# Fitting a nanobody to a helical TetR family surface

How does a binder hold a surface that mixes oily and charged side chains? Burying leucines and methionines is favorable, but covering an arginine or a carboxylate costs energy unless a polar partner replaces the water it loses. That is the problem posed by this largely helical site on a TetR family transcriptional regulator C-terminal domain-containing protein from Streptomyces erythrochromogenes. All structures and binding effects here are computed, not measured.

Target sequence: MLDHTVELLQAGVARGELRPGTDCEAAGREILAVMDGLQIQWVLAPASVDMPARLRGFLDRLLRDLSPA

Starting nanobody: QVQLVESGGGVVQTGDSLMLSCTVSGHISSDNAMGWFRQTPRKQREFVAAISWSGDSTIYGNSVKGRFTVSRDNAKNMVYLRMNSLKPEDTAVYFCAVLDGDELFVLYPQLYDYWGQGTQVTVSS

The predicted pose of the binder on its target:
């Protein structure tokens, strides 16, 4: 999963959709950490977290932060 | 509202080719991507392939890259997975799914909005 996530981020940099110099390994690890954390919360108390909405919101903010200008 | 039906699964021999189809009905926006996943009883659902609405962007899981090809026919609302050089390790239930979102999201099954029932593919040695 990490390798594929990093590849997609690197492709986004190559296409100019993400800033040049983006640390794709660090961003990929952050994405997986949030996914793992949300998954654990969901398993322990499924009604306590809307995992799709939380993950989508996080990804949207991260991609916006990594976008050029 | 959106329904997905997979077809084309079956029992084949090692080295054979097989093509899966996914028929999509209902309303789908032009921003949708389509993904294929597979699952065995002992493992988590594995990403197989995804394709953007336009067909311009495809991505493949490492275990199938070079052997599988995903394509779509938007006029027929169909998505295809051509599987070549099949191995016993490819034995699984194959699911198609619809994602509304960015290409980065295609890897994450939690973000797919609609799923088919699955079709069994069995590869004999």
């Amino acid at each position: 999963m990490l390798d594929h996530t990093v590849e997609l981020l690197q492709a986004g940099v190559a296409r100019g959709e993400l800033r040049p110099g983006t640390d794709c390994e660090a961003a990929g690890r952050e994405i997986l950490a949030v996914m793992d954390g949300l998954q654990i919360q969901w398993v322990l108390a499924p009604a306590s977290v809307d995992m799709p909405a939380r993950l989508r919101g996080f990804l949207d903010r991260l991609l916006r932060d990594l976008s050029p200008a | 509202q959106v329904q997905l039906v997979e077809s084309g699964g079956g029992v084949v021999q090692t080295g054979d080719s097989l093509m899966l189809s996914c028929t999509v009905s209902g309303h789908i926006s032009s921003d949708n991507a389509m993904g294929w996943f597979r699952q065995t009883p002992r493992k988590q659902r594995e990403f197989v392939a995804a394709i953007s609405w336009s067909g311009d962007s495809t991505i493949y899981g490492n275990s199938v890259k070079g052997r599988f090809t995903v394509s779509r026919d938007n006029a027929k609302n169909m998505v295809y997975l051509r599987m070549n050089s099949l191995k016993p390790e490819d034995t699984a239930v194959y699911f198609c799914a619809v994602l509304d979102g960015d290409e980065l999201f295609v890897l994450y099954p939690q973000l797919y909005d609609y799923w088919g029932q699955g079709t069994q593919v069995t590869v004999s040695s």

Numbering runs sequentially along each chain, without an antibody scheme. Mutations are always in the binder, and each round is compared with the reference, the best design so far.

## The CDR3 loop

Q: Would F105L with Q110Y, both in CDR3, hurt the binder's predicted grip on the target?

A: Yes, it is expected to weaken binding. One mutation removes an aromatic ring and the other adds one. Neither the starting design nor this variant is placed reliably on the target, so contacts cannot explain the result.

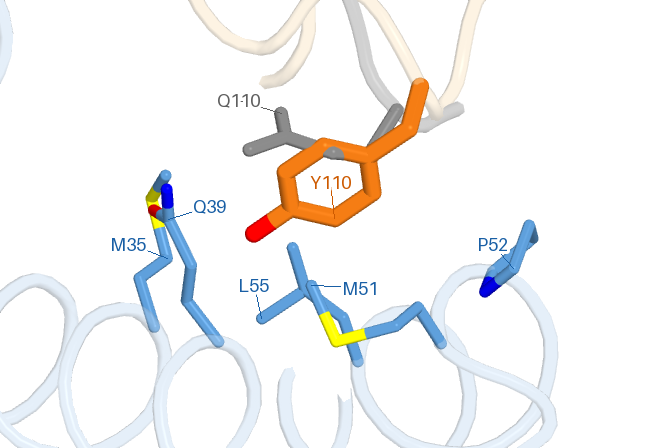
Q110Y near target M35, Q39, M51, P52 and L55, with the old side chain gray, the new one orange and target residues blue. Here and below, any dashes link polar atoms that lie close in one sampled model; the description keeps to bonds found in a majority of the models.

Q: What do L107V and L111I do to predicted affinity?

A: They reduce it. Both keep oily character while moving the branch point nearer the backbone. Shape may matter, but the binding geometry remains too uncertain to say.

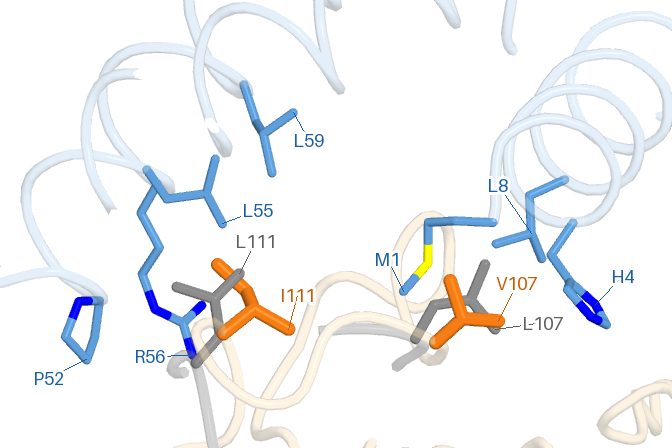
L107V and L111I near target H4, L8, P52 and L55.

Q: After G101D, E103D and F105D, does the modelled binder hold more or less avidly?

A: Less avidly, it seems. CDR3 gains negative charge and loses a ring, again with no dependable contacts to interpret. The starting design stays the reference.

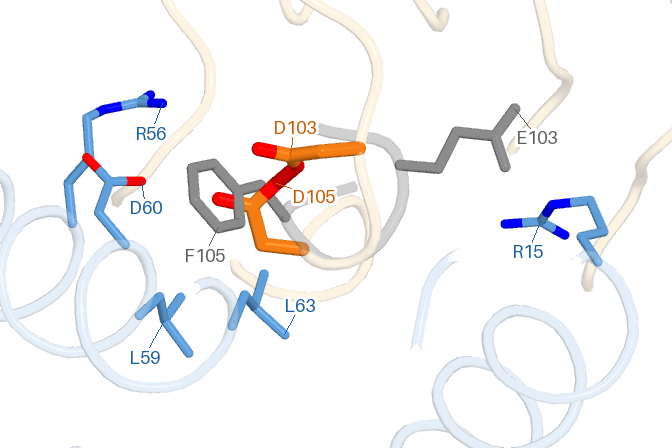
E103D and F105D near target R15, R56, L59 and D60.

## CDR2 and CDR3 at the target surface

Q: Would S57R in CDR2 and E103Y in CDR3 hurt the predicted grip?

A: No, they improve it, and both enter the reference. A well-defined complex now appears. Binder R57 forms a salt bridge with target E17 and lies against target R15 despite their like charges, while binder Y103 rests on target L8. Either mutation could be responsible.

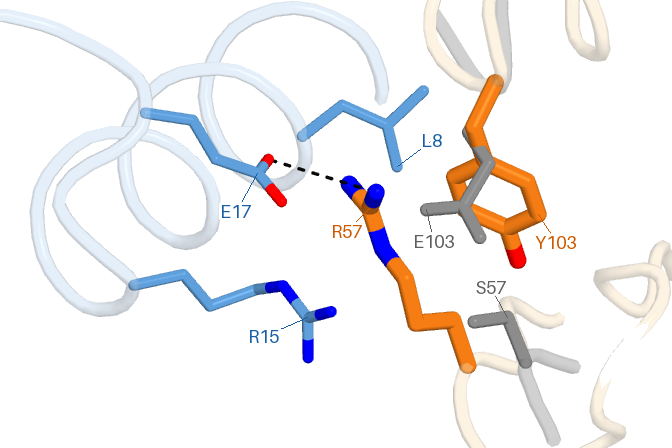
S57R and E103Y with target L8, R15 and E17.

Q: A basic question: what do F105N and L107H do to predicted affinity?

A: They reduce it sharply. In the reference, binder F105 covers target R56, L59 and L63, and binder L107 meets target H4, T5 and L8. The variant has no reliable placement, perhaps because polar replacements suit these leucine-rich patches poorly.

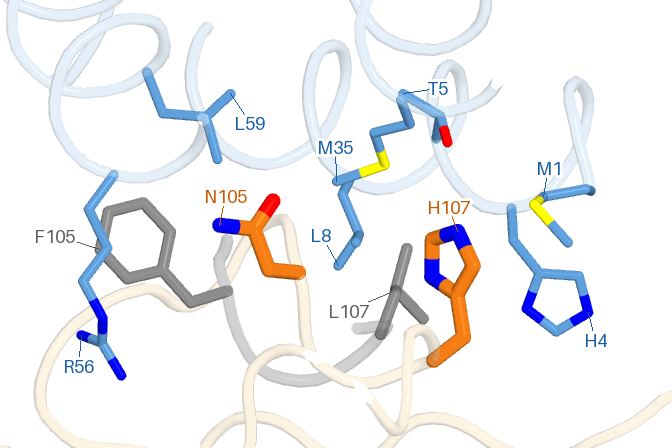
F105N and L107H near target H4, T5, L8, R56 and L59.

Q: After Y108E and L111S in CDR3, is modelled binding more or less avid?

A: Far less avid. Binder Y108 lies over target I31, M35 and L59 and hydrogen-bonds to target T5. Binder L111 sits against target P52, L55 and R56, with a backbone hydrogen bond to that arginine. A carboxylate and a small hydroxyl probably cannot replace this oily cover, and the complex becomes uncertain.

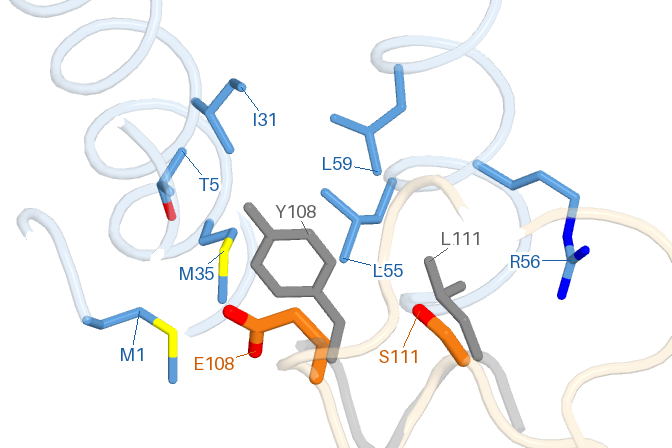
Y108E and L111S laid onto the earlier pose, near target I31, M35, L55 and R56.

Q: Would R57S with L111F hurt the predicted grip?

A: Yes, severely, and no dependable arrangement remains. Serine cannot form the salt bridge to target E17, while phenylalanine puts a broader ring where leucine meets target P52 and L55. Either could contribute.

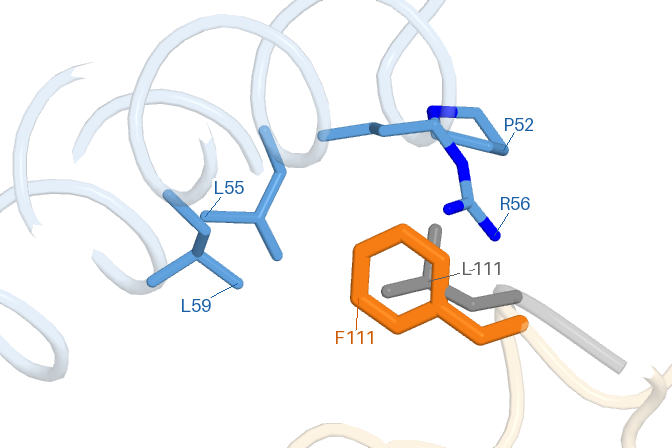
L111F near target P52, L55, R56 and L59.

Q: What does L111F do to predicted affinity when paired with L99F?

A: The pair lowers it greatly, leaving the placement uncertain even with binder R57 present. That casts suspicion on the ring at 111. However, binder L99 in CDR3 has no consistent target contact, and enlarging it might disturb the loop itself.

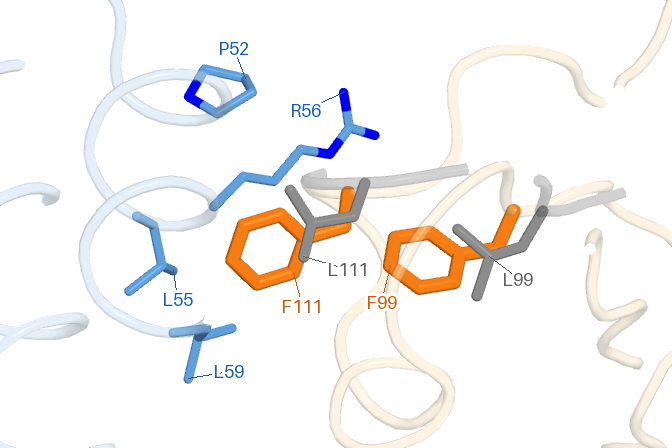
L99F and L111F with target P52, L55, R56 and L59.

## The aromatic pair in CDR3 and its neighbors

Q: After F105Y and Y108F, does the modelled binder hold more or less avidly?

A: Far more avidly, and both join the reference. Binder Y105 keeps the contacts with target R56, L59 and L63 and adds hydrogen bonds to the side chain and backbone of target D60. Binder F108 gives up the hydrogen bond to target T5, keeps target I31, M35 and L59, and adds target L55. A hydroxyl plausibly suits the acidic neighbor and a bare ring the oily patch, though their shares are not separated.

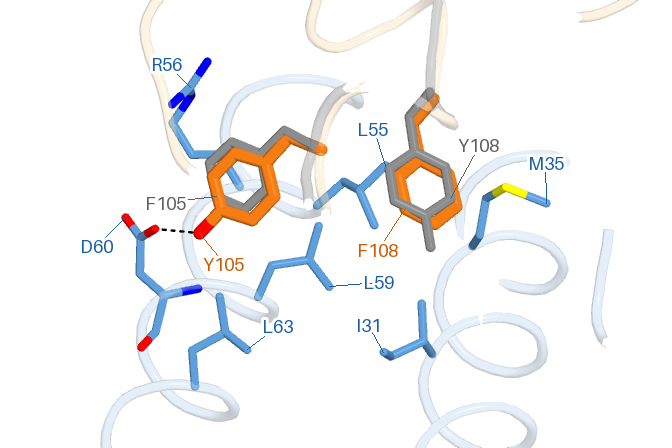
F105Y and Y108F with target I31, M35, L55, L59, D60 and L63.

Q: Would I59A in CDR2, together with Y105F and L107Q, hurt the predicted grip?

A: Yes, binding is expected to weaken. Binder I59 spans target H4, E7 and L8, whereas alanine only grazes that leucine. Binder F105 shifts toward target L9 and I31 and cannot hydrogen-bond to target D60. Binder Q107 hydrogen-bonds to target T5 but leaves target H4.

Elsewhere, binder Y103 moves from target L8 to target R56 and D60, and binder D56 loses its salt bridge with target R15. The new hydrogen bonds apparently do not repay these losses.

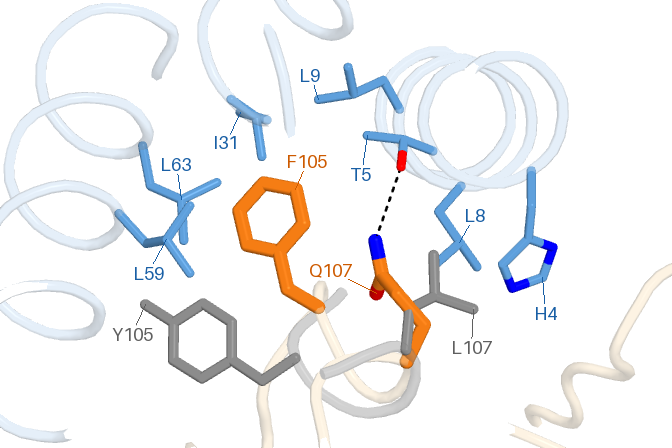
Y105F and L107Q with target H4, T5, L8, L9, I31 and L63.

Q: What do R57S and L111F do to predicted affinity in the present reference?

A: They reduce it sharply, although this time the contacts can be read. Binder F111 keeps leucine's neighbors and adds target L59, but binder S57 makes no lasting contact. Both salt bridges to target R15 and E17 disappear, as does the bond from binder Y105 to the backbone of target D60. Touching an extra residue is no guarantee of a better design.

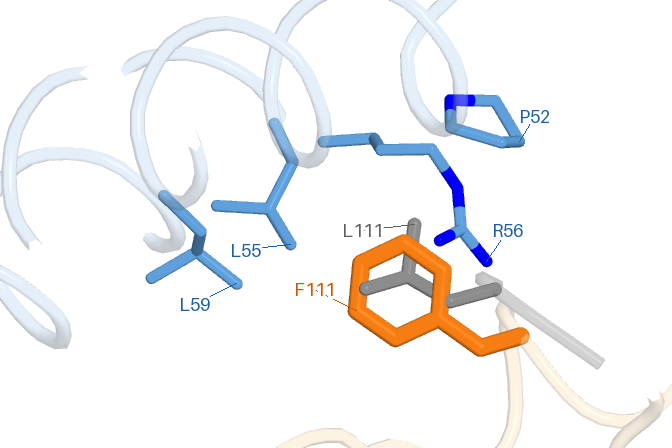
L111F with target P52, L55, R56 and L59.

## Around the target's first helix

Q: After I59T, Y103E and L104V, is modelled binding more or less avid?

A: More avid, and all three are carried forward. Binder T59 retains target H4 and L8 and adds a hydrogen bond to the histidine. Binder E103, the starting residue restored, trades target L8 for a salt bridge with target R15, despite target E17 nearby. Binder V104 touches target T5, where leucine reached target L8, L9 and L63.

Binder D56 loses its bridge to target R15, while binder F47 gains target H4 and binder F108 gains target L32. The smaller residues may let the surfaces seat better.

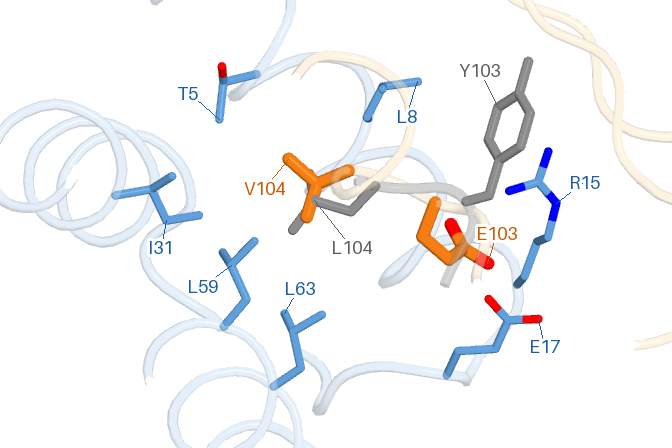
Y103E and L104V with target T5, L8, R15, E17 and L63.

Q: Would A33Y in CDR1 and D102T in CDR3 hurt the predicted grip?

A: No, binding should hold about steady, so the reference stays. Neither original residue engages the target consistently, and afterward only binder T102 brushes target L63. Binder E103 and V104 gain contact with target L8, but the bridge from binder R57 to target E17 is lost, so gains and losses may cancel.

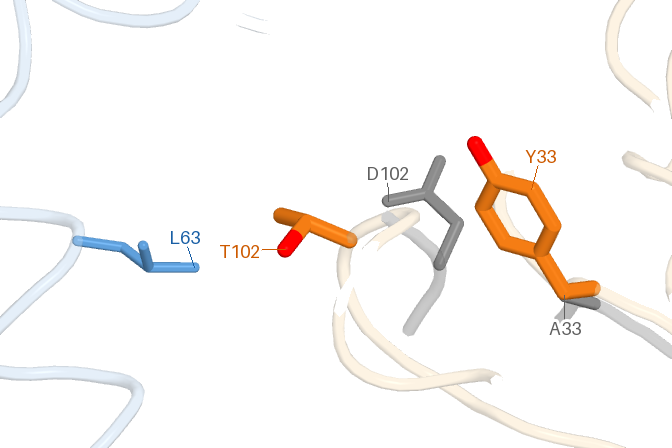
A33Y and D102T with target L63.

Q: What do R57S and V104L do to predicted affinity?

A: They reduce it greatly. Binder L104 adds target L8 and L63, but binder S57 abandons target R15 and E17. The hydrogen bond from binder T59 to target H4 also goes, along with binder F108's contact with target L32. Losing arginine is a plausible cause, though the larger leucine may also displace its neighbors.

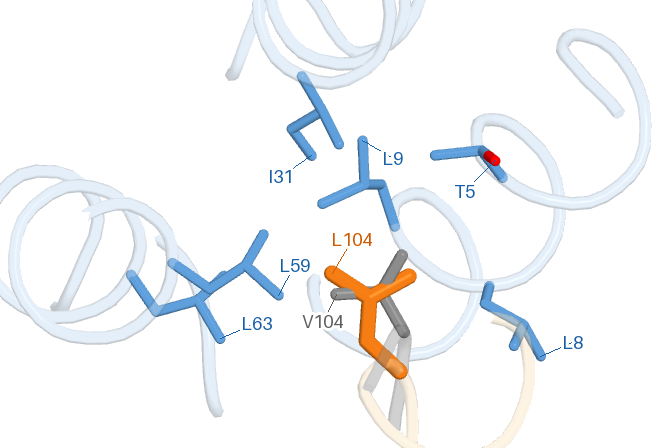
V104L with target T5, L8, L9 and L63.

## The far end of CDR3 and its supports

Q: After L107R and L111F, does the modelled binder hold more or less avidly?

A: Much less avidly, with no trustworthy placement. Binder L107 nestles among target M1, H4, T5 and L8, where a long, charged arginine is probably hard to accommodate. The ring replacing binder L111 beside target P52 and L55 may add to the trouble.

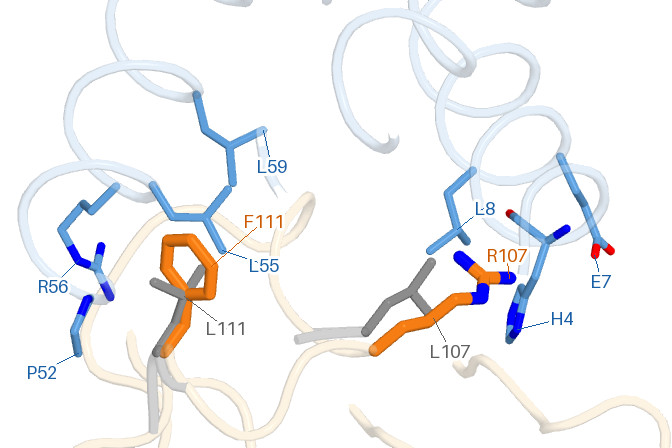
L107R and L111F laid onto the earlier pose, near target H4, L8, P52 and L55.

Q: Would Y105H with L107T hurt the predicted grip?

A: Yes, by a wide margin, and the complex is no longer well defined. Histidine is shorter than tyrosine and may fail to span target L59, L63 and D60. Threonine offers less oily surface to target L8.

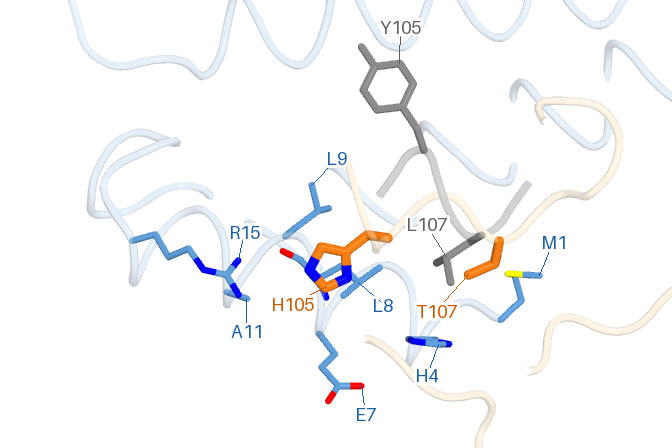
Y105H and L107T laid onto the earlier pose, near target M1, H4, E7 and L8.

Q: What do E103S, Q110T and L111W do to predicted affinity?

A: They reduce it sharply, leaving the placement in doubt. Serine cannot keep the salt bridge with target R15, threonine shortens the side chain touching target M51, and tryptophan may crowd target P52 and L55. Their effects cannot be separated.

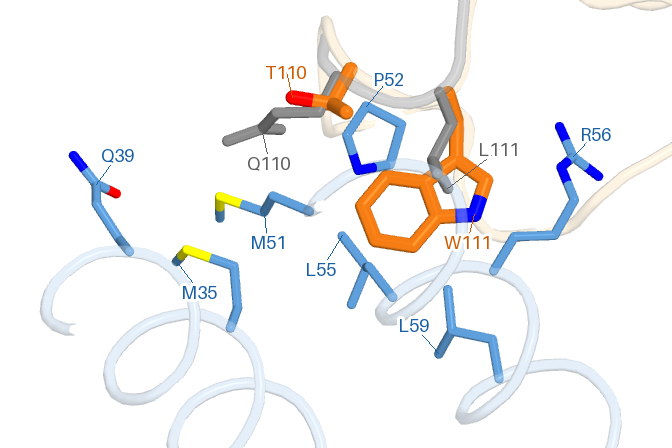
Q110T and L111W laid onto the earlier pose, near target M51, P52, L55 and R56.

## What this target wants

The best design comes from the I59T, Y103E and L104V round. It differs from the start by S57R, I59T, L104V, F105Y and Y108F, and has a confidently modelled interface with far better predicted binding.

Final nanobody: QVQLVESGGGVVQTGDSLMLSCTVSGHISSDNAMGWFRQTPRKQREFVAAISWSGDRTTYGNSVKGRFTVSRDNAKNMVYLRMNSLKPEDTAVYFCAVLDGDEVYVLFPQLYDYWGQGTQVTVSS

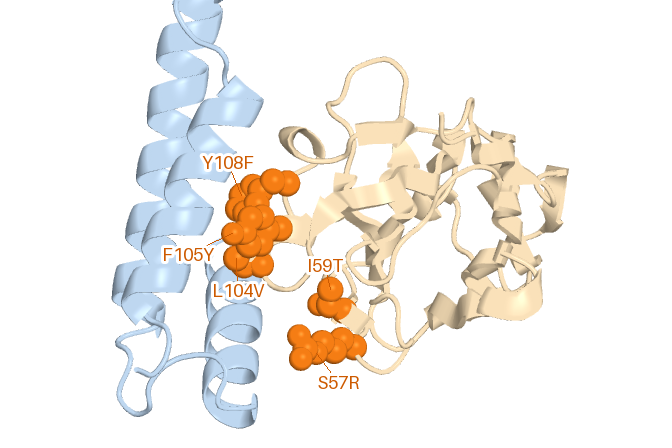
The whole final complex, with the target pale blue, the binder pale orange and side chains that differ from the start as orange spheres.

The predictions favor an oily CDR3 core: binder F108 over target I31, L32, M35, L55 and L59, binder L107 beside target L8, and binder L111 against target P52 and L55. Binder Y105 supplies a ring for target L59 and L63 and a hydroxyl for target D60, while a compact V104 meets target T5.

Around that core, they favor matched polar partners: binder R57 with target E17, binder E103 with target R15, and binder T59 with target H4. The model also pairs framework K65 with target E7.

Since mutations always come in groups, the cautions are inferences. The predictions disfavor designs that lose arginine at binder position 57, replace either leucine at 107 or 111, or put smaller polar or charged side chains in place of the rings at 105 and 108.